# Editing a minibinder against a bacterial HEAT repeat protein

A tryptophan lay in the middle of the site on this target, a bacterial HEAT repeat domain-containing protein. Around it, the helices presented small hydrophobic side chains, a pair of neighbouring phenylalanines and several acidic groups.

Target sequence: MDHAQWQRIVGALRDVSDIDSAVAAAAELQASASSEDLQRLVALLTDESFFVREAAAWSLSDLGRVDVLPQLLAAYQRGFDEGHDNDGFSAALIDLVQSKSVESQTQLQALATANDSALRENAVWLLEFVRDALDGGAQSR

Starting binder sequence: MIEKLIKQLAEAAEESSRHFFSSFFFTVRLLEENGEDPDEFIEEVREEFGEKLEEYLDIILRRR

Structure prediction before any mutation:
Amino acid sequence: MDHAQWQRIVGALRDVSDIDSAVAAAAELQASASSEDLQRLVALLTDESFFVREAAAWSLSDLGRVDVLPQLLAAYQRGFDEGHDNDGFSAALIDLVQSKSVESQTQLQALATANDSALRENAVWLLEFVRDALDGGAQSR
Amino acid sequence: MIEKLIKQLAEAAEESSRHFFSSFFFTVRLLEENGEDPDEFIEEVREEFGEKLEEYLDIILRRR
């Protein structure tokens, strides 16, 4: 994604008072982001805006980027710490770890032993969804 | 306007289930951030997309 398009999308995501434009920007980010945007997407996980962080999480989930689960879980916990309902972020994480269940298991098992208690608890929570996917084959339910 | 938000959600649903859910949750959060009650939007979504929404809410979210 080129720089001008990126700046326009991120600017619209931060303008939460213009609901229609922010929704459209999130959809455009999800449809247009590719693996070349990985570093910029990961940087958005530390944005001050909850909405920017959630939009980045959906794009990273769509790209199957299990390797950034530590950064995703940190952004996830920050939403709770700020008092947000994290249901959209939860959905992005669950979809990611169930679609990449073998790769996610390795990462999450390591994170379940981390020093950070929130990171451990969130990793243990996601492992239940990985277990469900593995027990039911690739796509249970 | 809820009608426009419902139209955007319908467009997302035609792309994929992932786009439907990302758009739905994002819209609910934005409505709340602006001091709006999202329940009217959620009820319209339940009426228009009930099967898809109920499936997801039963798994991930509590009903309002």

The structures and outcomes described here were all computed, and none was measured. The 64-residue binder laid its second helix across the site, passing the target's W58, with support from its first and fourth helices. Each variant was made from the best design so far, the incumbent, and compared with it.

## S to A at position 22, I to R at position 59

The binder's S22 lay against the target's W58 and hydrogen-bonded to its Q30, while I59, on the binder's fourth helix, had no lasting contact. This variant was predicted to bind more tightly and became the incumbent, carrying both edits forward.

Alanine gave up the hydrogen bond but stayed against W58. Arginine formed a salt bridge with the target's D95 and a hydrogen bond with its Q98. Both a helix-favoring alanine and a complementary charge could have helped.

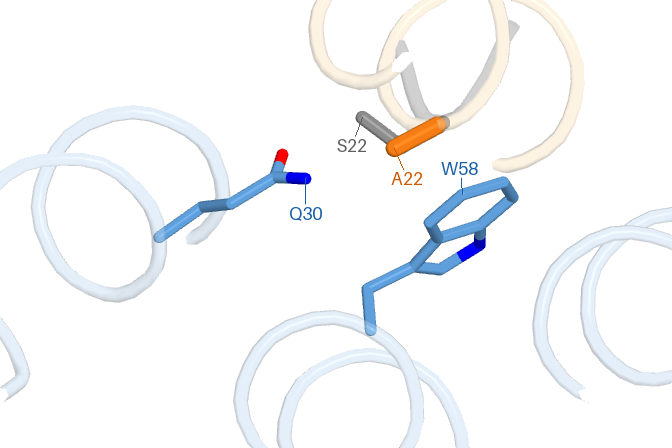
S to A at position 22 beside target Q30 and W58, with the old side chain gray, the new one orange and target residues blue. These views use one predicted model apiece and draw its polar contacts as dashes; the text follows the consensus of the predictions, so the two can differ.

## H to Y at position 19, L to Y at position 31

On the binder's second helix, H19 rested against the target's Q30, and L31 grazed its I19. Together the edits were predicted to destabilize the complex.

Y19 added contacts with the target's A31 and the backbone of Q30, but Y31 gained nothing. The binder's Q8 lost its hold on the target's D20 and V23, so the larger rings may have disturbed nearby packing.

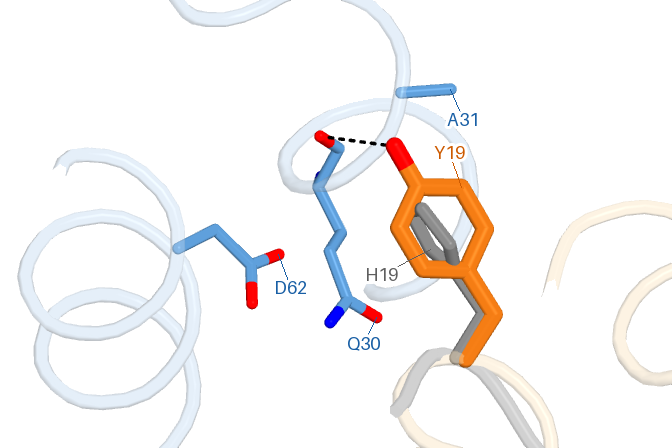
H to Y at position 19, with target Q30, A31 and D62.

## A to S at position 22, R to E at position 29

The binder's A22 touched the target's W58. Its R29 lay along the target's F50, F51 and D85 and hydrogen-bonded to H84. The prediction was for much weaker binding.

Serine regained the hydrogen bond to the target's Q30, while glutamate brought a negative charge near its E54. The binder shifted, losing first-helix contacts with the target's I19 and D20. Repulsion may have contributed, but the edits could not be judged separately.

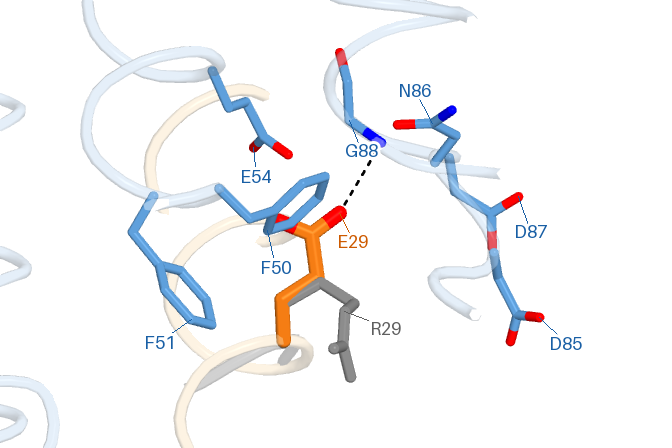
R to E at position 29, with target F50, F51, E54, D85 and G88.

## S to I at position 23, I to Y at position 60

The binder's S23 only brushed the target's V23, and its I60 sat against the target's A91 and I94. These edits were predicted to stabilize the complex, and both passed into the new incumbent.

Isoleucine covered the target's A26 and A27, whose small side chains left room for a larger nonpolar partner. Tyrosine kept the old contacts and added packing and a hydrogen bond with the target's D95. Better coverage of either patch could explain the gain.

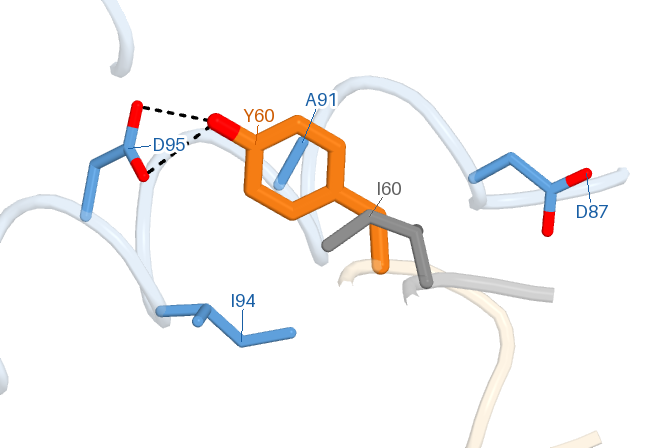
I to Y at position 60, with target D87, A91, I94 and D95.

## E to Q at position 15, R to E at position 29

E15, on the binder's first helix, had no persistent partner, while R29 still spanned the target's F50, F51, H84 and D85. The variant was predicted to bind about as tightly as the incumbent, which stayed in place.

Q15 likewise found no partner. E29 again approached the target's E54, but touched F50 and hydrogen-bonded to the backbone of G88. This charge reversal could evidently be tolerated, so it was not a sufficient explanation for the earlier large loss.

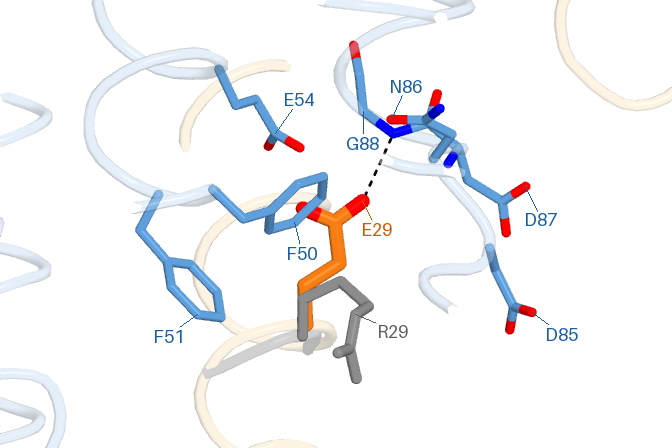
R to E at position 29, with target F50, F51, E54 and G88.

## Q to H at position 8, E to Y at position 33

The binder's Q8 lay over the target's V23, A24 and A27, and its E33 touched the target's F51. Predicted binding was essentially unchanged, and neither edit was kept.

Histidine traded the target's A27 for a hydrogen bond to D20, and tyrosine extended to its V16 and H84. The binder's R64 lost a salt bridge to the target's D87. The added contacts brought no net benefit.

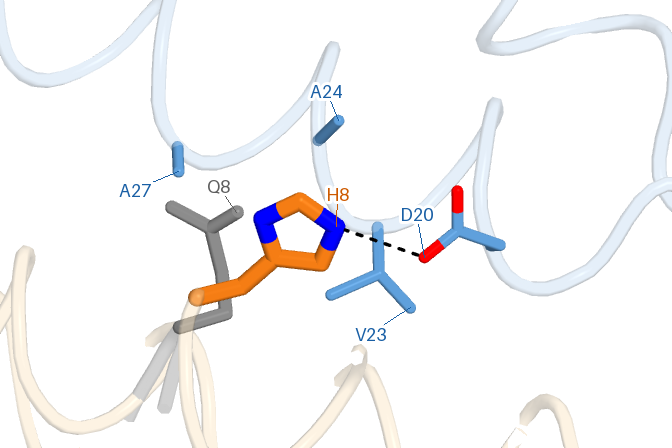
Q to H at position 8, with target D20, V23, A24 and A27.

## Q to H at position 8, R to K at position 18

Q8 again started from the target's V23, A24 and A27. The binder's R18 hydrogen-bonded to the target's S61, formed a salt bridge with D62 and touched D95. This pair was predicted to bind more weakly.

H8 behaved as before, and K18 formed salt bridges with both target aspartates. Since H8 had appeared in a neutral variant, suspicion fell on lysine, although its contacts did not explain the loss.

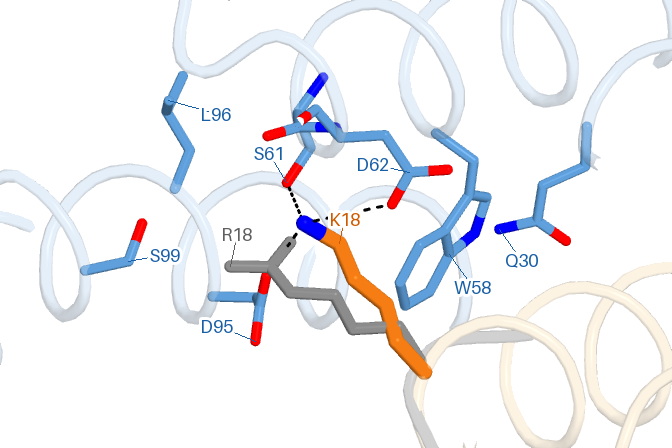
R to K at position 18, with target W58, S61, D62 and D95.

## A to G at position 22, R to Q at position 29

The binder's A22 set its methyl group against the target's W58, and R29 reached across the target's F50 and F51 to H84 and D85. The edits were predicted to destabilize the complex.

Glycine made only glancing contact with W58. Glutamine hydrogen-bonded to the target's E54 and the backbone of D87 and G88. Glycine was a plausible culprit, since it both removed packing and tends to loosen helices.

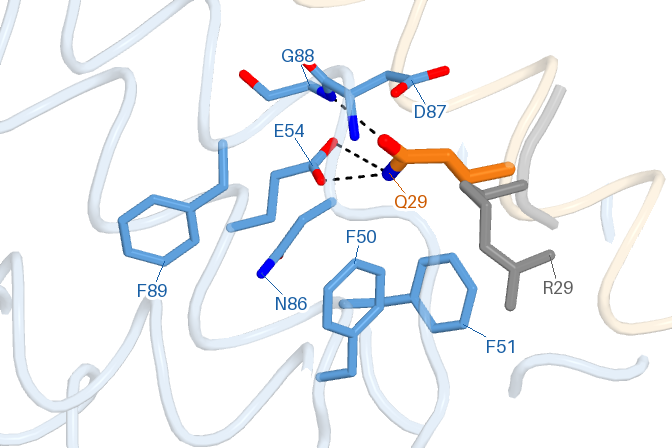
R to Q at position 29, with target F50, F51, E54, D87 and G88.

## I to N at position 23, R to N at position 29

The binder's I23 covered the target's A26 and A27, and R29 lay along the target's phenylalanine pair. Far weaker binding was predicted.

The variant could not be placed reliably on the target, so its contacts were unknown. Asparagine is short, polar and a poor helix former, and introducing it twice may have undermined the main binding helix.

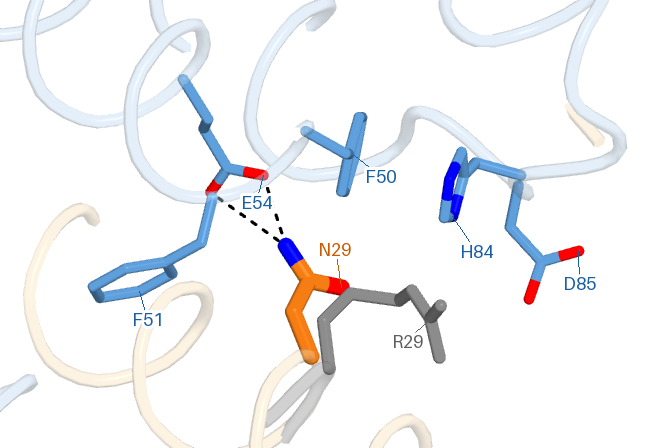
R to N at position 29, with target F50, F51, E54, H84 and D85.

## L to E at position 30, Y to D at position 60

The binder's L30 nestled among the target's V16, I19 and F51, while Y60 engaged the target's A91, I94 and D95. The variant was predicted to bind more weakly.

E30 lost the target's I19, and D60 merely grazed its F129. Placing acids at two largely nonpolar patches probably cost more than new polar contacts from the binder's tail could repay.

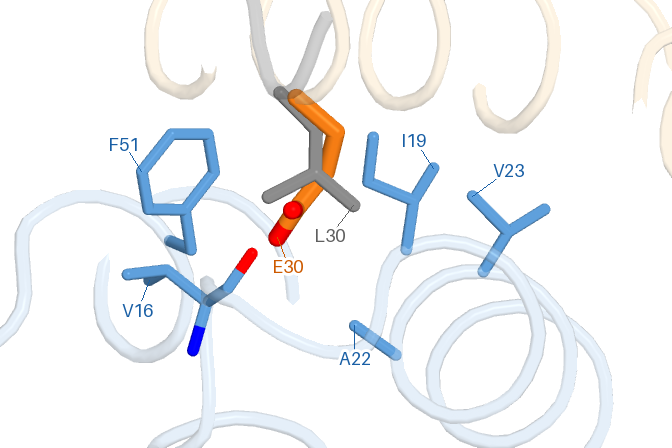
L to E at position 30, with target V16, I19 and F51.

## R to F at position 18, F to L at position 26

The binder's R18 engaged the target's S61, D62 and D95. Its F26 filled a hydrophobic pocket lined by the target's L13, A22, V23, A26 and F51. This combination was predicted to destabilize the complex.

F18 touched the target's W58 but could not replace the arginine's hydrogen bond or salt bridge. L26 lay toward the target's E54, A55 and W58, keeping only F51 from the pocket. Either loss could have mattered.

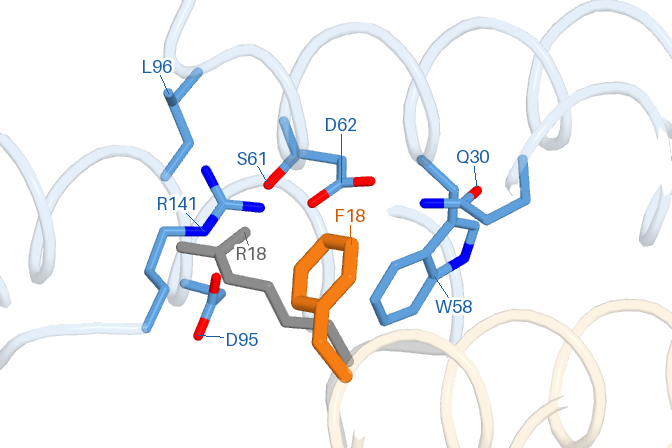
R to F at position 18, with target W58, S61, D62 and D95.

## Q to R at position 8, R to Q at position 29

The binder's Q8 touched the target's V23, A24 and A27, and R29 its F50, F51, H84 and D85. Predicted binding stayed about level, and the incumbent remained.

R8 formed a salt bridge with the target's D20. Q29 retained both phenylalanines and again hydrogen-bonded to the target's E54. Its tolerance here strengthened the suspicion that glycine at position 22 had caused the earlier loss.

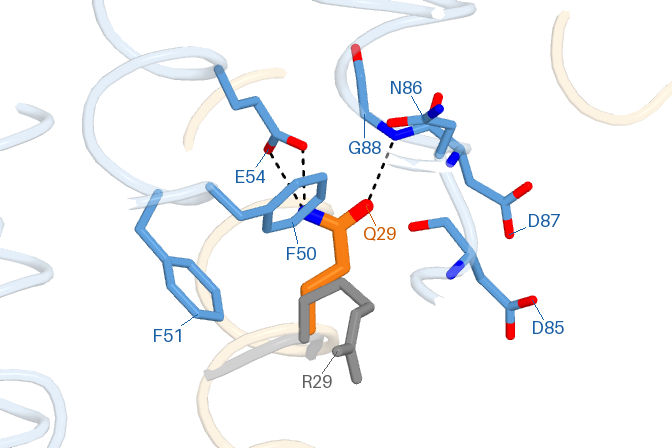
R to Q at position 29, with target F50, F51, E54, D87 and G88.

## I to L at position 23, F to H at position 25

The binder's I23 rested on the target's A26 and A27, and F25 lay over the target's D87, G88 and A91. The result was a prediction of weaker binding.

Leucine kept both alanine contacts and added the target's V23. Histidine lost A91, and the binder's Y60 lost the target's I94. The smaller, more polar ring seemed the likelier cause, though it was not tested alone.

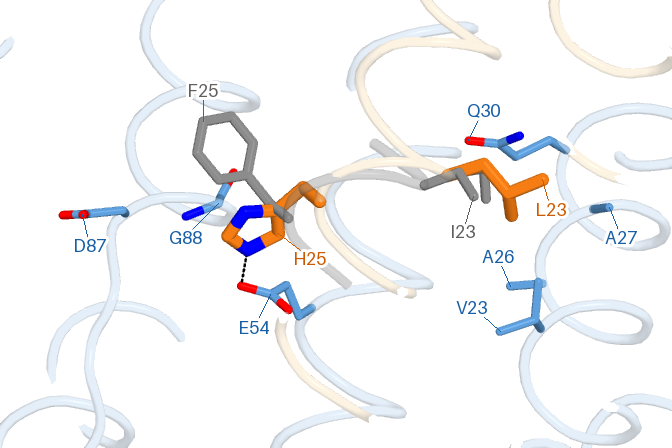
F to H at position 25 and I to L at position 23, with target V23, A26, A27, D87 and G88.

## A to V at position 22, E to D at position 36

The binder's A22 sat against the target's W58, while E36, in a binder loop, scarcely reached the target's I19. The edits were predicted to destabilize the complex severely.

D36 remained peripheral. V22 touched both Q30 and W58 of the target, and the binder's contacts around the target's V23 and A27 rearranged. The branched valine may have been too bulky for this close approach of the helix.

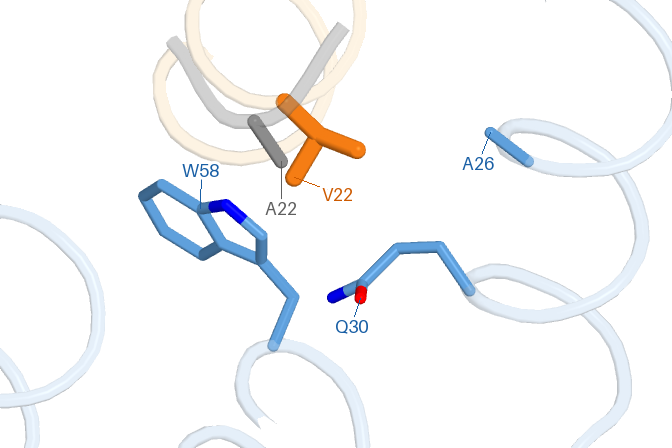
A to V at position 22, with target A26, Q30 and W58.

## K to N at position 4, H to Q at position 19

The binder's K4 touched the target's D20, and H19 its Q30. The variant was predicted to bind much as the incumbent did and was not adopted.

N4 hydrogen-bonded to the target's D20 and Q19 to the backbone of its A27, while several other contacts lapsed. These probably exposed positions seemed to accept alternative polar residues without profit.

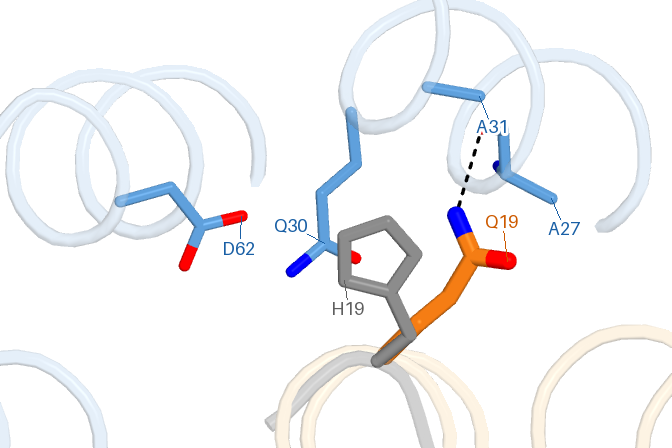
H to Q at position 19, with target A27, Q30 and A31.

## F to I at position 26, R to H at position 29

The binder's F26 occupied the pocket between the target's L13 and F51, and R29 lay beside it on the target's F50 and F51. Binding was predicted to weaken.

Histidine preserved much of the arginine's packing and hydrogen-bonded to the target's E54. Isoleucine touched the target's A26, E54 and A55 but lost the rest of the pocket, making it the more likely cause.

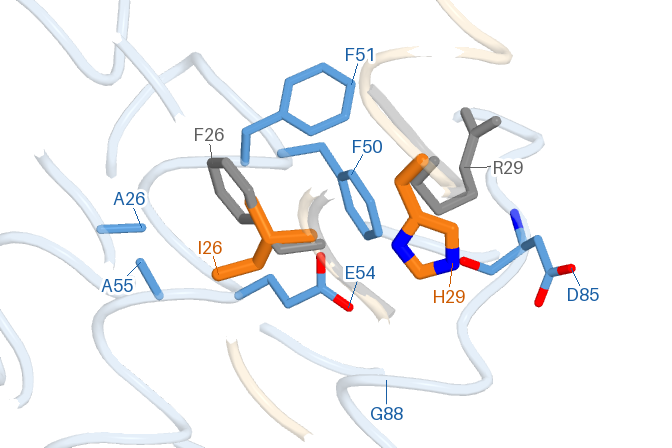
R to H at position 29 and F to I at position 26, with target A26, F50, F51, E54 and A55.

## I to R at position 23, R to E at position 29

The binder's I23 covered the target's A26 and A27, while R29 reached its F50, F51, H84 and D85. These edits were predicted neither to stabilize nor to destabilize the complex appreciably, and were left behind.

R23 kept both alanine contacts and hydrogen-bonded to the target's Q30, suggesting that arginine's long nonpolar stem could stand in for isoleucine. E29 was again tolerated near the target's E54.

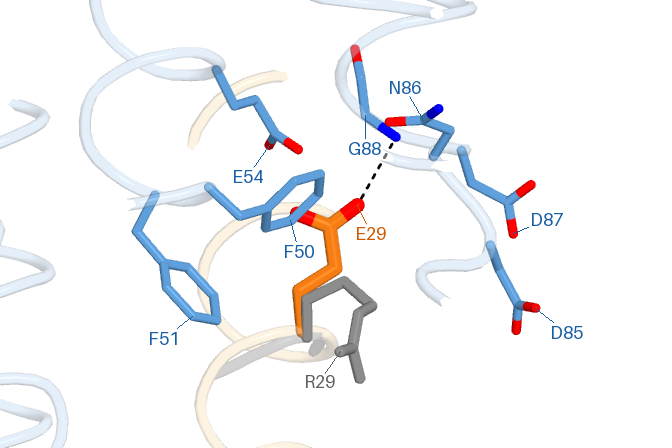
R to E at position 29, with target F50, F51, E54 and G88.

## F to L at position 26, R to K at position 59

The binder's F26 filled its hydrophobic pocket, and R59 formed a salt bridge with the target's D95. The variant was predicted to bind more weakly.

L26 again missed the target's L13, A22, V23 and A26. K59 kept the positive charge but only skimmed the target's D95. Both replacements were shorter than the originals, and lost reach at either position could account for the result.

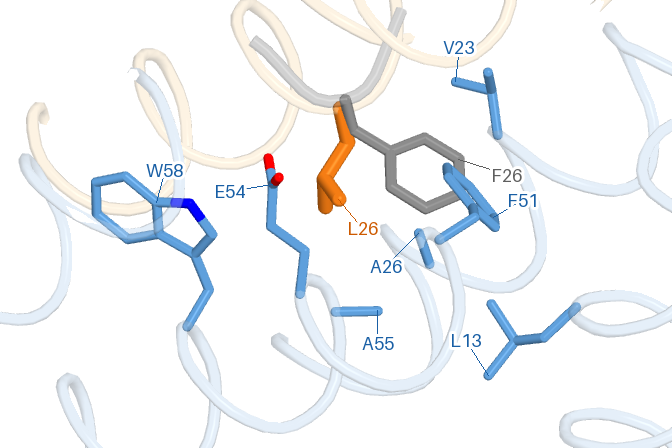
F to L at position 26, with target L13, V23, A26, F51, E54, A55 and W58.

## The resulting design

The best design combined S to A at position 22, S to I at position 23, I to R at position 59 and I to Y at position 60. It was predicted to bind much more tightly than the starting binder, with a confidently modelled interface.

Final binder sequence: MIEKLIKQLAEAAEESSRHFFAIFFFTVRLLEENGEDPDEFIEEVREEFGEKLEEYLDRYLRRR

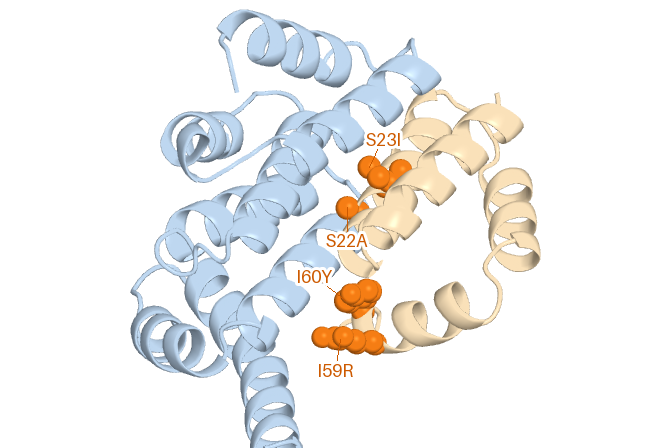
The whole final complex, with the target pale blue, the binder pale orange and side chains that differ from the start as orange spheres.

## What the predictions favor

Because edits came in pairs, preferences at single positions remained inferences. The predictions favored a hydrophobic core on the binder's second helix: phenylalanine at 26 in the pocket beside the target's F51, phenylalanine at 25 over its G88 and A91, and leucine at 30 against its V16 and I19. Position 22 suited a small alanine against the target's W58, and position 23 a side chain able to cover the target's A26 and A27.

Toward the target's acidic D62 and D95, the favored binder residues were arginine at 18 and 59 and tyrosine at 60. Binder positions 4, 8 and 33 were more forgiving, and position 29 accepted glutamine or, in some combinations, glutamate.

The predictions argued against glycine or valine at binder position 22, aliphatic replacements at 26, histidine at 25, paired asparagines at 23 and 29, paired acids at 30 and 60, and lysine as a substitute for the arginines at 18 and 59.